The site on this bacterial GIY-YIG domain-containing protein poses a mixed chemical problem. Its strands carry aromatic and aliphatic side chains, while the neighbouring helices bring charged ones, so a binder has to cover greasy surface without stranding polar groups away from water.

Target sequence: MFYYTYILRSKKDGKWYTGYTHNLRSRFKAHHRSTSNFYAHCVSKKLWSHNKGLVEATKHRLPFDLIYYEACLNQQDATHREKYLKTYKGKLFLKNRLRSYFTG

Starting minibinder, 63 residues: MKKENIAVDFNGKGNAFISMIFEKESDIPRDIDYALDFLRLWERYPGLSAKQILDILERRYSQ

All structures and binding changes here are computed by a model, and none is measured. Each candidate makes one swap in the template, meaning the best design so far.

## Tyrosine at position 33

For the p.Asp33Tyr variant, the predicted strength of binding shrinks. The swap replaces a small acid in the binder's first helix with a bulky aromatic. Neither version can be placed reliably on the target, so contacts cannot explain the loss.

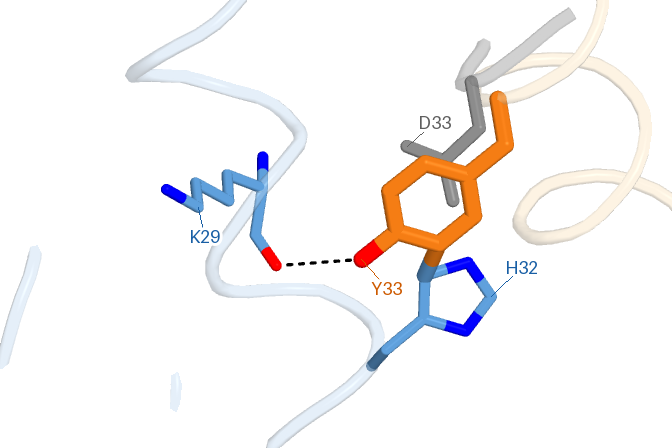
The p.Asp33Tyr swap, with the old binder laid onto the new pose, shows the old side chain in gray, the new in orange, and target Lys29 and His32 in blue. These views use one predicted model apiece and draw its polar contacts as dashes; the discussion ignores those that don't recur across predictions.

## Glutamate at position 36

Against the template, p.Leu36Glu likely wins on predicted binding. The binder now settles into a defined pose, with this helix glutamate lying against target Phe2 and Tyr4, hydrogen bonding to Tyr4 and forming a salt bridge with Arg25. A side chain offering both packing surface and a polar tip plausibly suits this patch better than leucine does. The swap is carried forward.

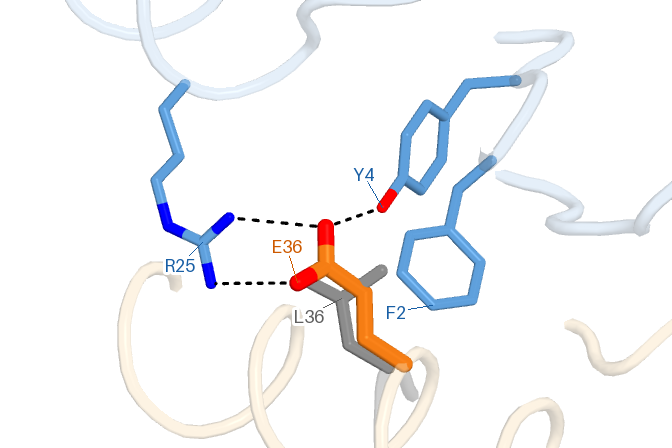
The p.Leu36Glu swap is shown with target Phe2, Tyr4 and Arg25.

## Asparagine at position 18

According to the prediction, p.Ile18Asn makes the binder far worse at holding the target. Ile18, in the binder's second strand, shares a backbone hydrogen bond with target Ala71 and rests against it. With asparagine, no reliable pose remains, perhaps because a polar amide is costly to bury where the strands pair.

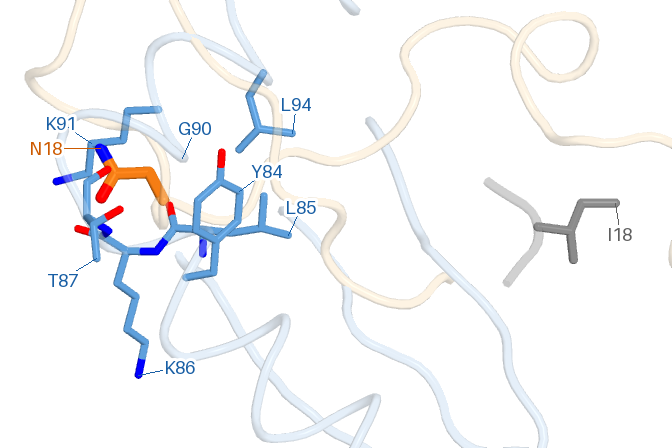
The p.Ile18Asn variant is laid onto the earlier pose, with target residues including Tyr84, Leu85, Lys91 and Leu94.

## Leucine at position 25

With p.Glu25Leu, modelled binding suffers. The binder's helix glutamate sits near target Asp65, so removing it should relieve repulsion, but leucine finds no lasting partner. Elsewhere, binder Asp9 gains a salt bridge to target Arg97 and binder Ile21 meets target Tyr68, while binder Glu4 and Asn5 lose their backbone hydrogen bonds to Arg97. Those losses may outweigh the gains.

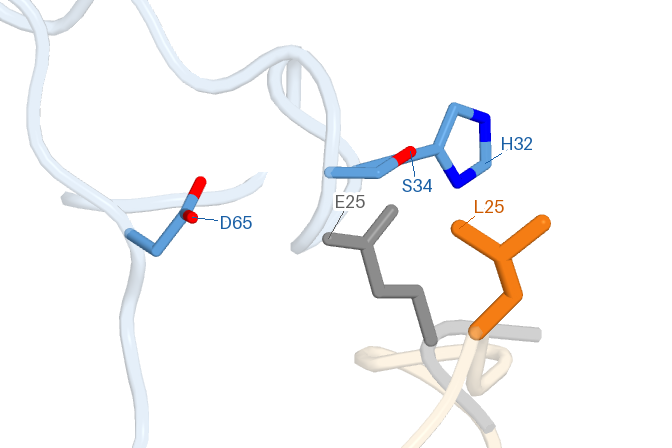
The p.Glu25Leu swap is shown with target His32, Ser34 and Asp65.

## Tyrosine at position 20

For the p.Met20Tyr variant, computed binding weakens. Met20, in the binder's second strand, pairs its backbone with target Tyr69 and lies against that residue. Tyrosine leaves the pose uncertain, which suggests that a rigid ring fits poorly where a flexible chain is accommodated.

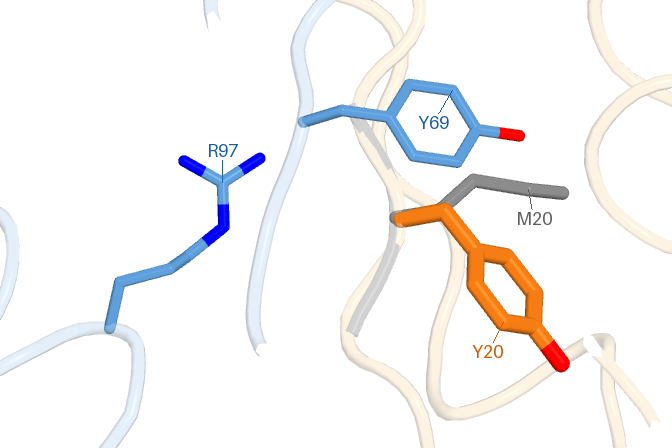
The p.Met20Tyr swap is shown with target Tyr69 and Arg97.

## Valine at position 32

Against the template, p.Ile32Val likely ties on predicted binding. From the binder's helix, both residues contact target Leu24, Arg25 and Tyr69 and make a backbone hydrogen bond to Tyr69; valine also meets target Tyr4. The smaller branched side chain apparently does the same job, and the template keeps isoleucine.

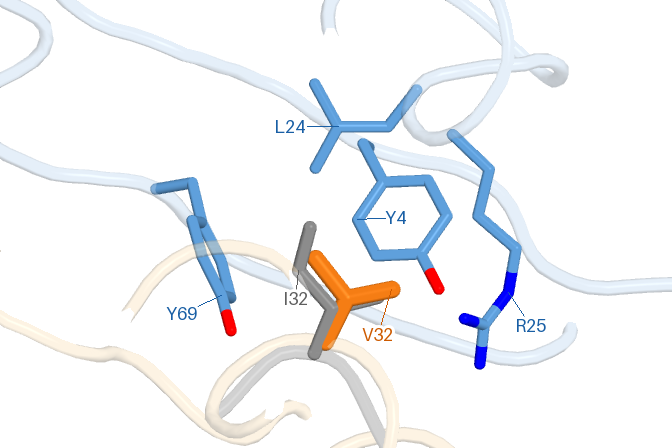
The p.Ile32Val swap is shown with target Tyr4, Leu24, Arg25 and Tyr69.

## Glutamate at position 6

According to the prediction, p.Ile6Glu loosens the binder's hold on the target. Ile6, in the binder's first strand, only grazes target Arg97. An acid might pair with that arginine, yet the pose becomes unreliable. So faint a contact explains little, and the cost may lie in the binder's own fold.

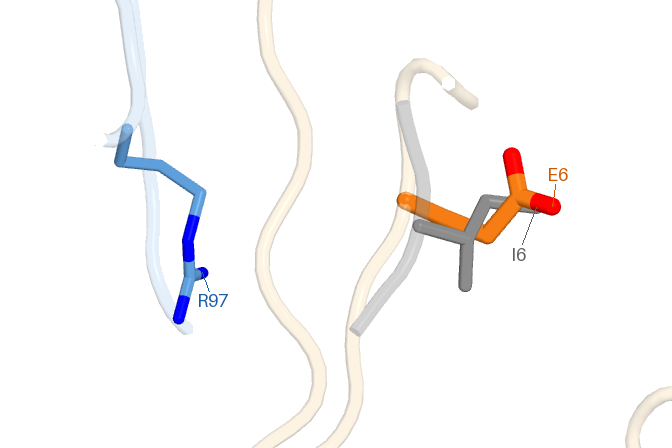
The p.Ile6Glu swap is shown with target Arg97.

## Alanine at position 4

With p.Glu4Ala, predicted binding suffers. This binder loop position loses its backbone hydrogen bond to target Arg97, as does neighbouring Asn5, and binder Phe17 and Ser19 come off target Glu70. New contacts from binder Asn5, Asp9 and Phe17 to target Tyr101, Arg97 and Asp77, respectively, seem not to compensate. Alanine has the same backbone groups, so the effect probably runs through loop conformation.

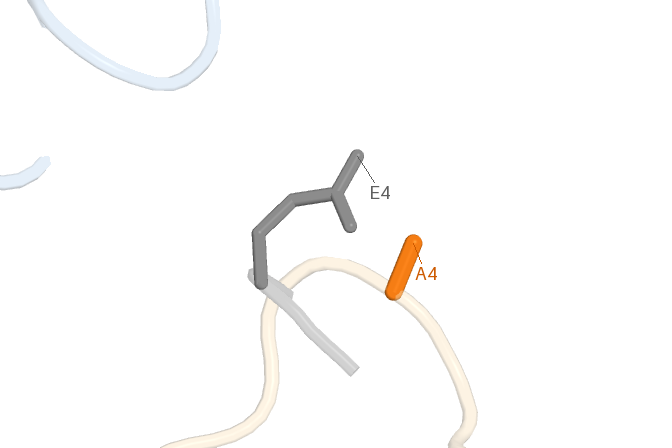
The p.Glu4Ala swap is shown with the old binder laid onto the new pose and no target residue near enough to draw.

## Proline at position 16

For the p.Ala16Pro variant, the predicted strength of binding grows. Either residue, in the binder's second strand, merely brushes target Ala71 and Cys72, but binder Lys13 now forms a salt bridge with target Asp77. Proline restricts the backbone and may help orient the preceding loop. It joins Glu36 in the template.

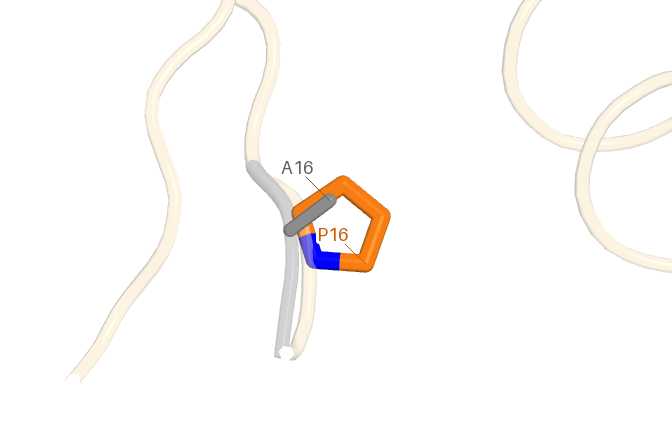
The p.Ala16Pro swap is shown with no target residue near enough to draw.

## Tyrosine at position 36

Against the template, p.Glu36Tyr likely ties on modelled binding. Tyrosine still leans on target Phe2 and Arg25 but gives up the salt bridge and the interactions with Tyr4. Binder Asn15 and Pro16 gain contact with target Leu73, and binder Phe17 with target Cys72, while binder Ile18 loses its packing against target Ala71. Charge at position 36 thus appears dispensable, perhaps offset by new packing. Glutamate stays.

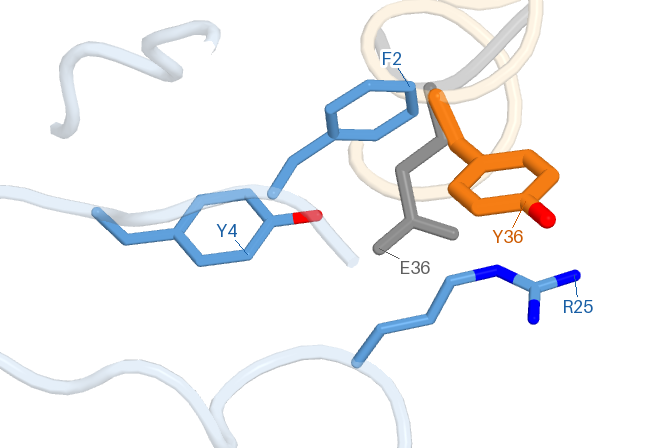
The p.Glu36Tyr swap is shown with target Phe2, Tyr4 and Arg25.

## Leucine at position 20

According to the prediction, p.Met20Leu makes the binder no better or worse at holding the target. Methionine's packing and backbone bond with target Tyr69 give way to glancing contacts with Tyr69 and Arg97. Binder Phe22 and Ala35 also lose packing against target Tyr68 and Tyr69, respectively. These thinner contacts do not explain the tie, and methionine stays.

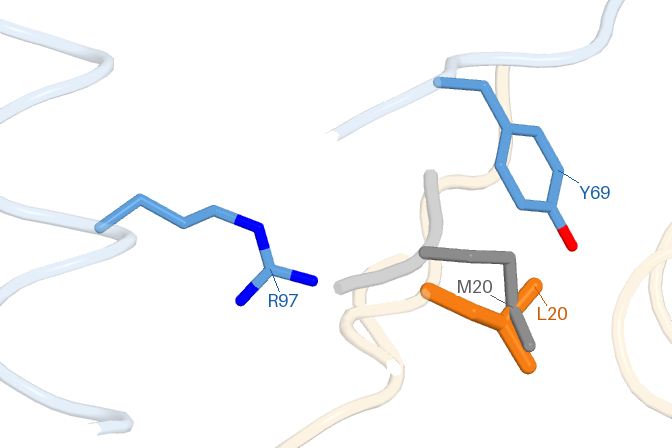
The p.Met20Leu swap is shown with target Tyr69 and Arg97.

## Valine at position 31

With p.Asp31Val, computed binding is essentially unaffected. This helix position keeps its backbone hydrogen bond to target Tyr69, and valine adds packing there, while binder Glu4 loses its bond to target Arg97. The changes may cancel, and the template retains aspartate.

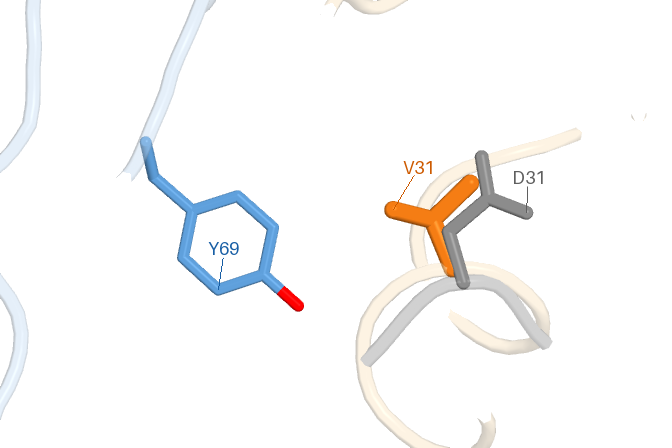
The p.Asp31Val swap is shown with target Tyr69.

## Tyrosine at position 35

For the p.Ala35Tyr variant, predicted binding falls sharply. Alanine in the binder's helix nestles against target Tyr69, whereas tyrosine holds no stable contact and the binder moves. Binder Ile28 leaves target Phe28 and Leu66 for Ala40, binder Glu36 meets target Tyr39, and binder Ser19 leaves target Glu70. The likely reading is that there is no room for a ring here.

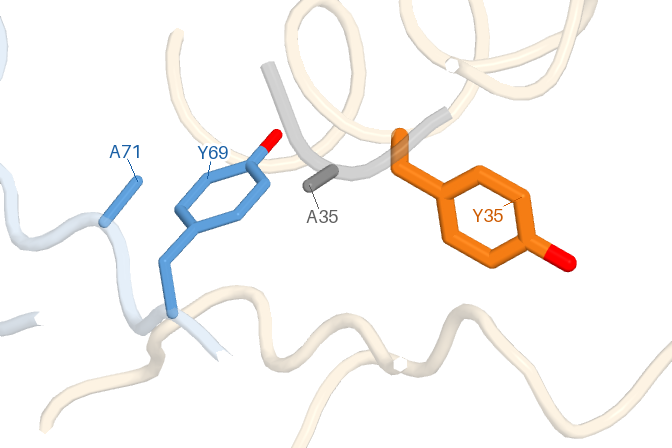
The p.Ala35Tyr swap is shown with target Tyr69 and Ala71.

## Tyrosine at position 5

Against the template, p.Asn5Tyr likely loses on predicted binding. The new loop tyrosine reaches target Tyr101, and binder Asp9 pairs with target Arg97, but binder positions 4 and 5 lose their backbone hydrogen bonds to that arginine. As with p.Glu25Leu and p.Glu4Ala, the salt bridge seems a poor substitute.

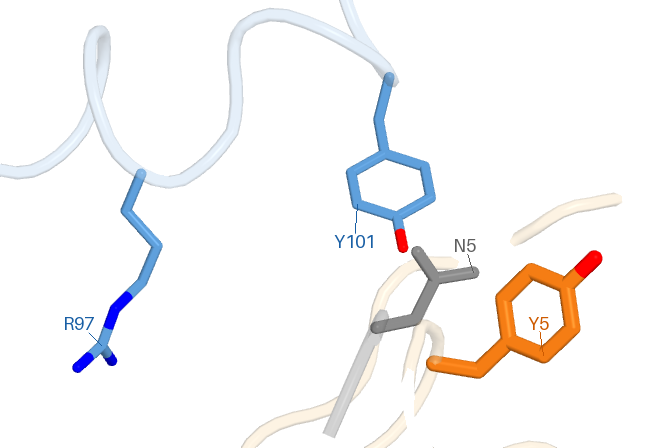
The p.Asn5Tyr swap is shown with target Arg97 and Tyr101.

## Isoleucine at position 22

According to the prediction, p.Phe22Ile makes the binder far better at holding the target. This second-strand position keeps its backbone bond with target Ile67 and its packing against Leu66, Ile67 and Tyr69, shedding only Tyr68. Contacts alone do not explain so large a gain, though beta-branched isoleucine favors strand geometry and may steady the pairing. The swap enters the template.

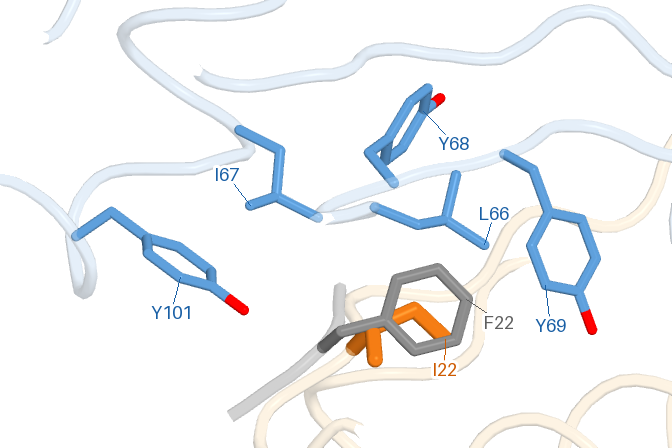
The p.Phe22Ile swap is shown with target Leu66, Ile67, Tyr68, Tyr69 and Tyr101.

## Glutamine at position 33

With p.Asp33Gln, expected binding is about the same. The helix aspartate forms a salt bridge with target Arg25, which glutamine only skims. That bridge seems to add little, possibly because binder Glu36 also engages the arginine. Aspartate stays.

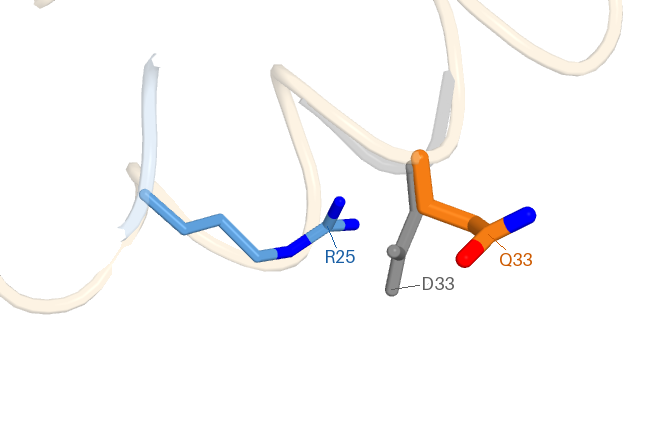
The p.Asp33Gln swap is shown with target Arg25.

## What the predictions favor

The best design is p.Ala16Pro + p.Phe22Ile + p.Leu36Glu, with a confidently modelled interface and far better predicted binding than the start.

Final sequence: MKKENIAVDFNGKGNPFISMIIEKESDIPRDIDYAEDFLRLWERYPGLSAKQILDILERRYSQ

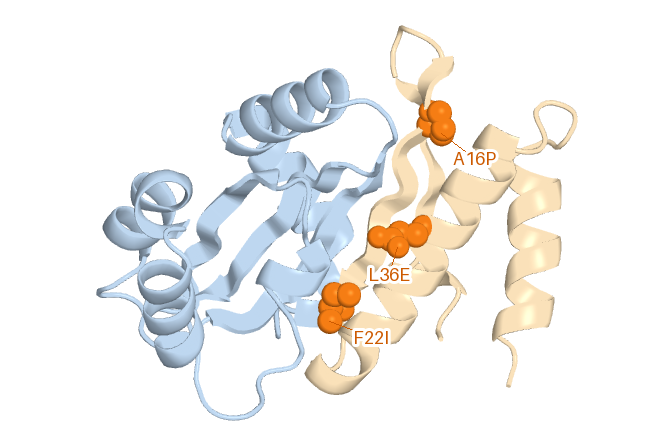
The whole final complex shows the target in pale blue, the binder in pale orange, and side chains that differ from the start as orange spheres.

The predictions favor a binder strand that pairs with target Ile67, Tyr69 and Ala71 and carries nonaromatic hydrophobic side chains: isoleucine at 18 and 22, and methionine or leucine at 20. Proline suits position 16, near where binder Asn11, Lys13 and Asn15 engage target Asp77.

On the binder's helix, they favor a branched aliphatic at 32, a small residue at 35, and glutamate or tyrosine at 36 against target Phe2 and Arg25. Valine is tolerated at 31 and glutamine at 33. The binder's Glu4–Asn5 loop is best left with its backbone bonded to target Arg97.

The predictions argue most strongly against a polar amide at binder position 18 and a bulky ring at 35. They also disfavor tyrosine at 5 or 20, alanine at 4, glutamate at 6, leucine at 25 and, at least in the starting design, tyrosine at 33.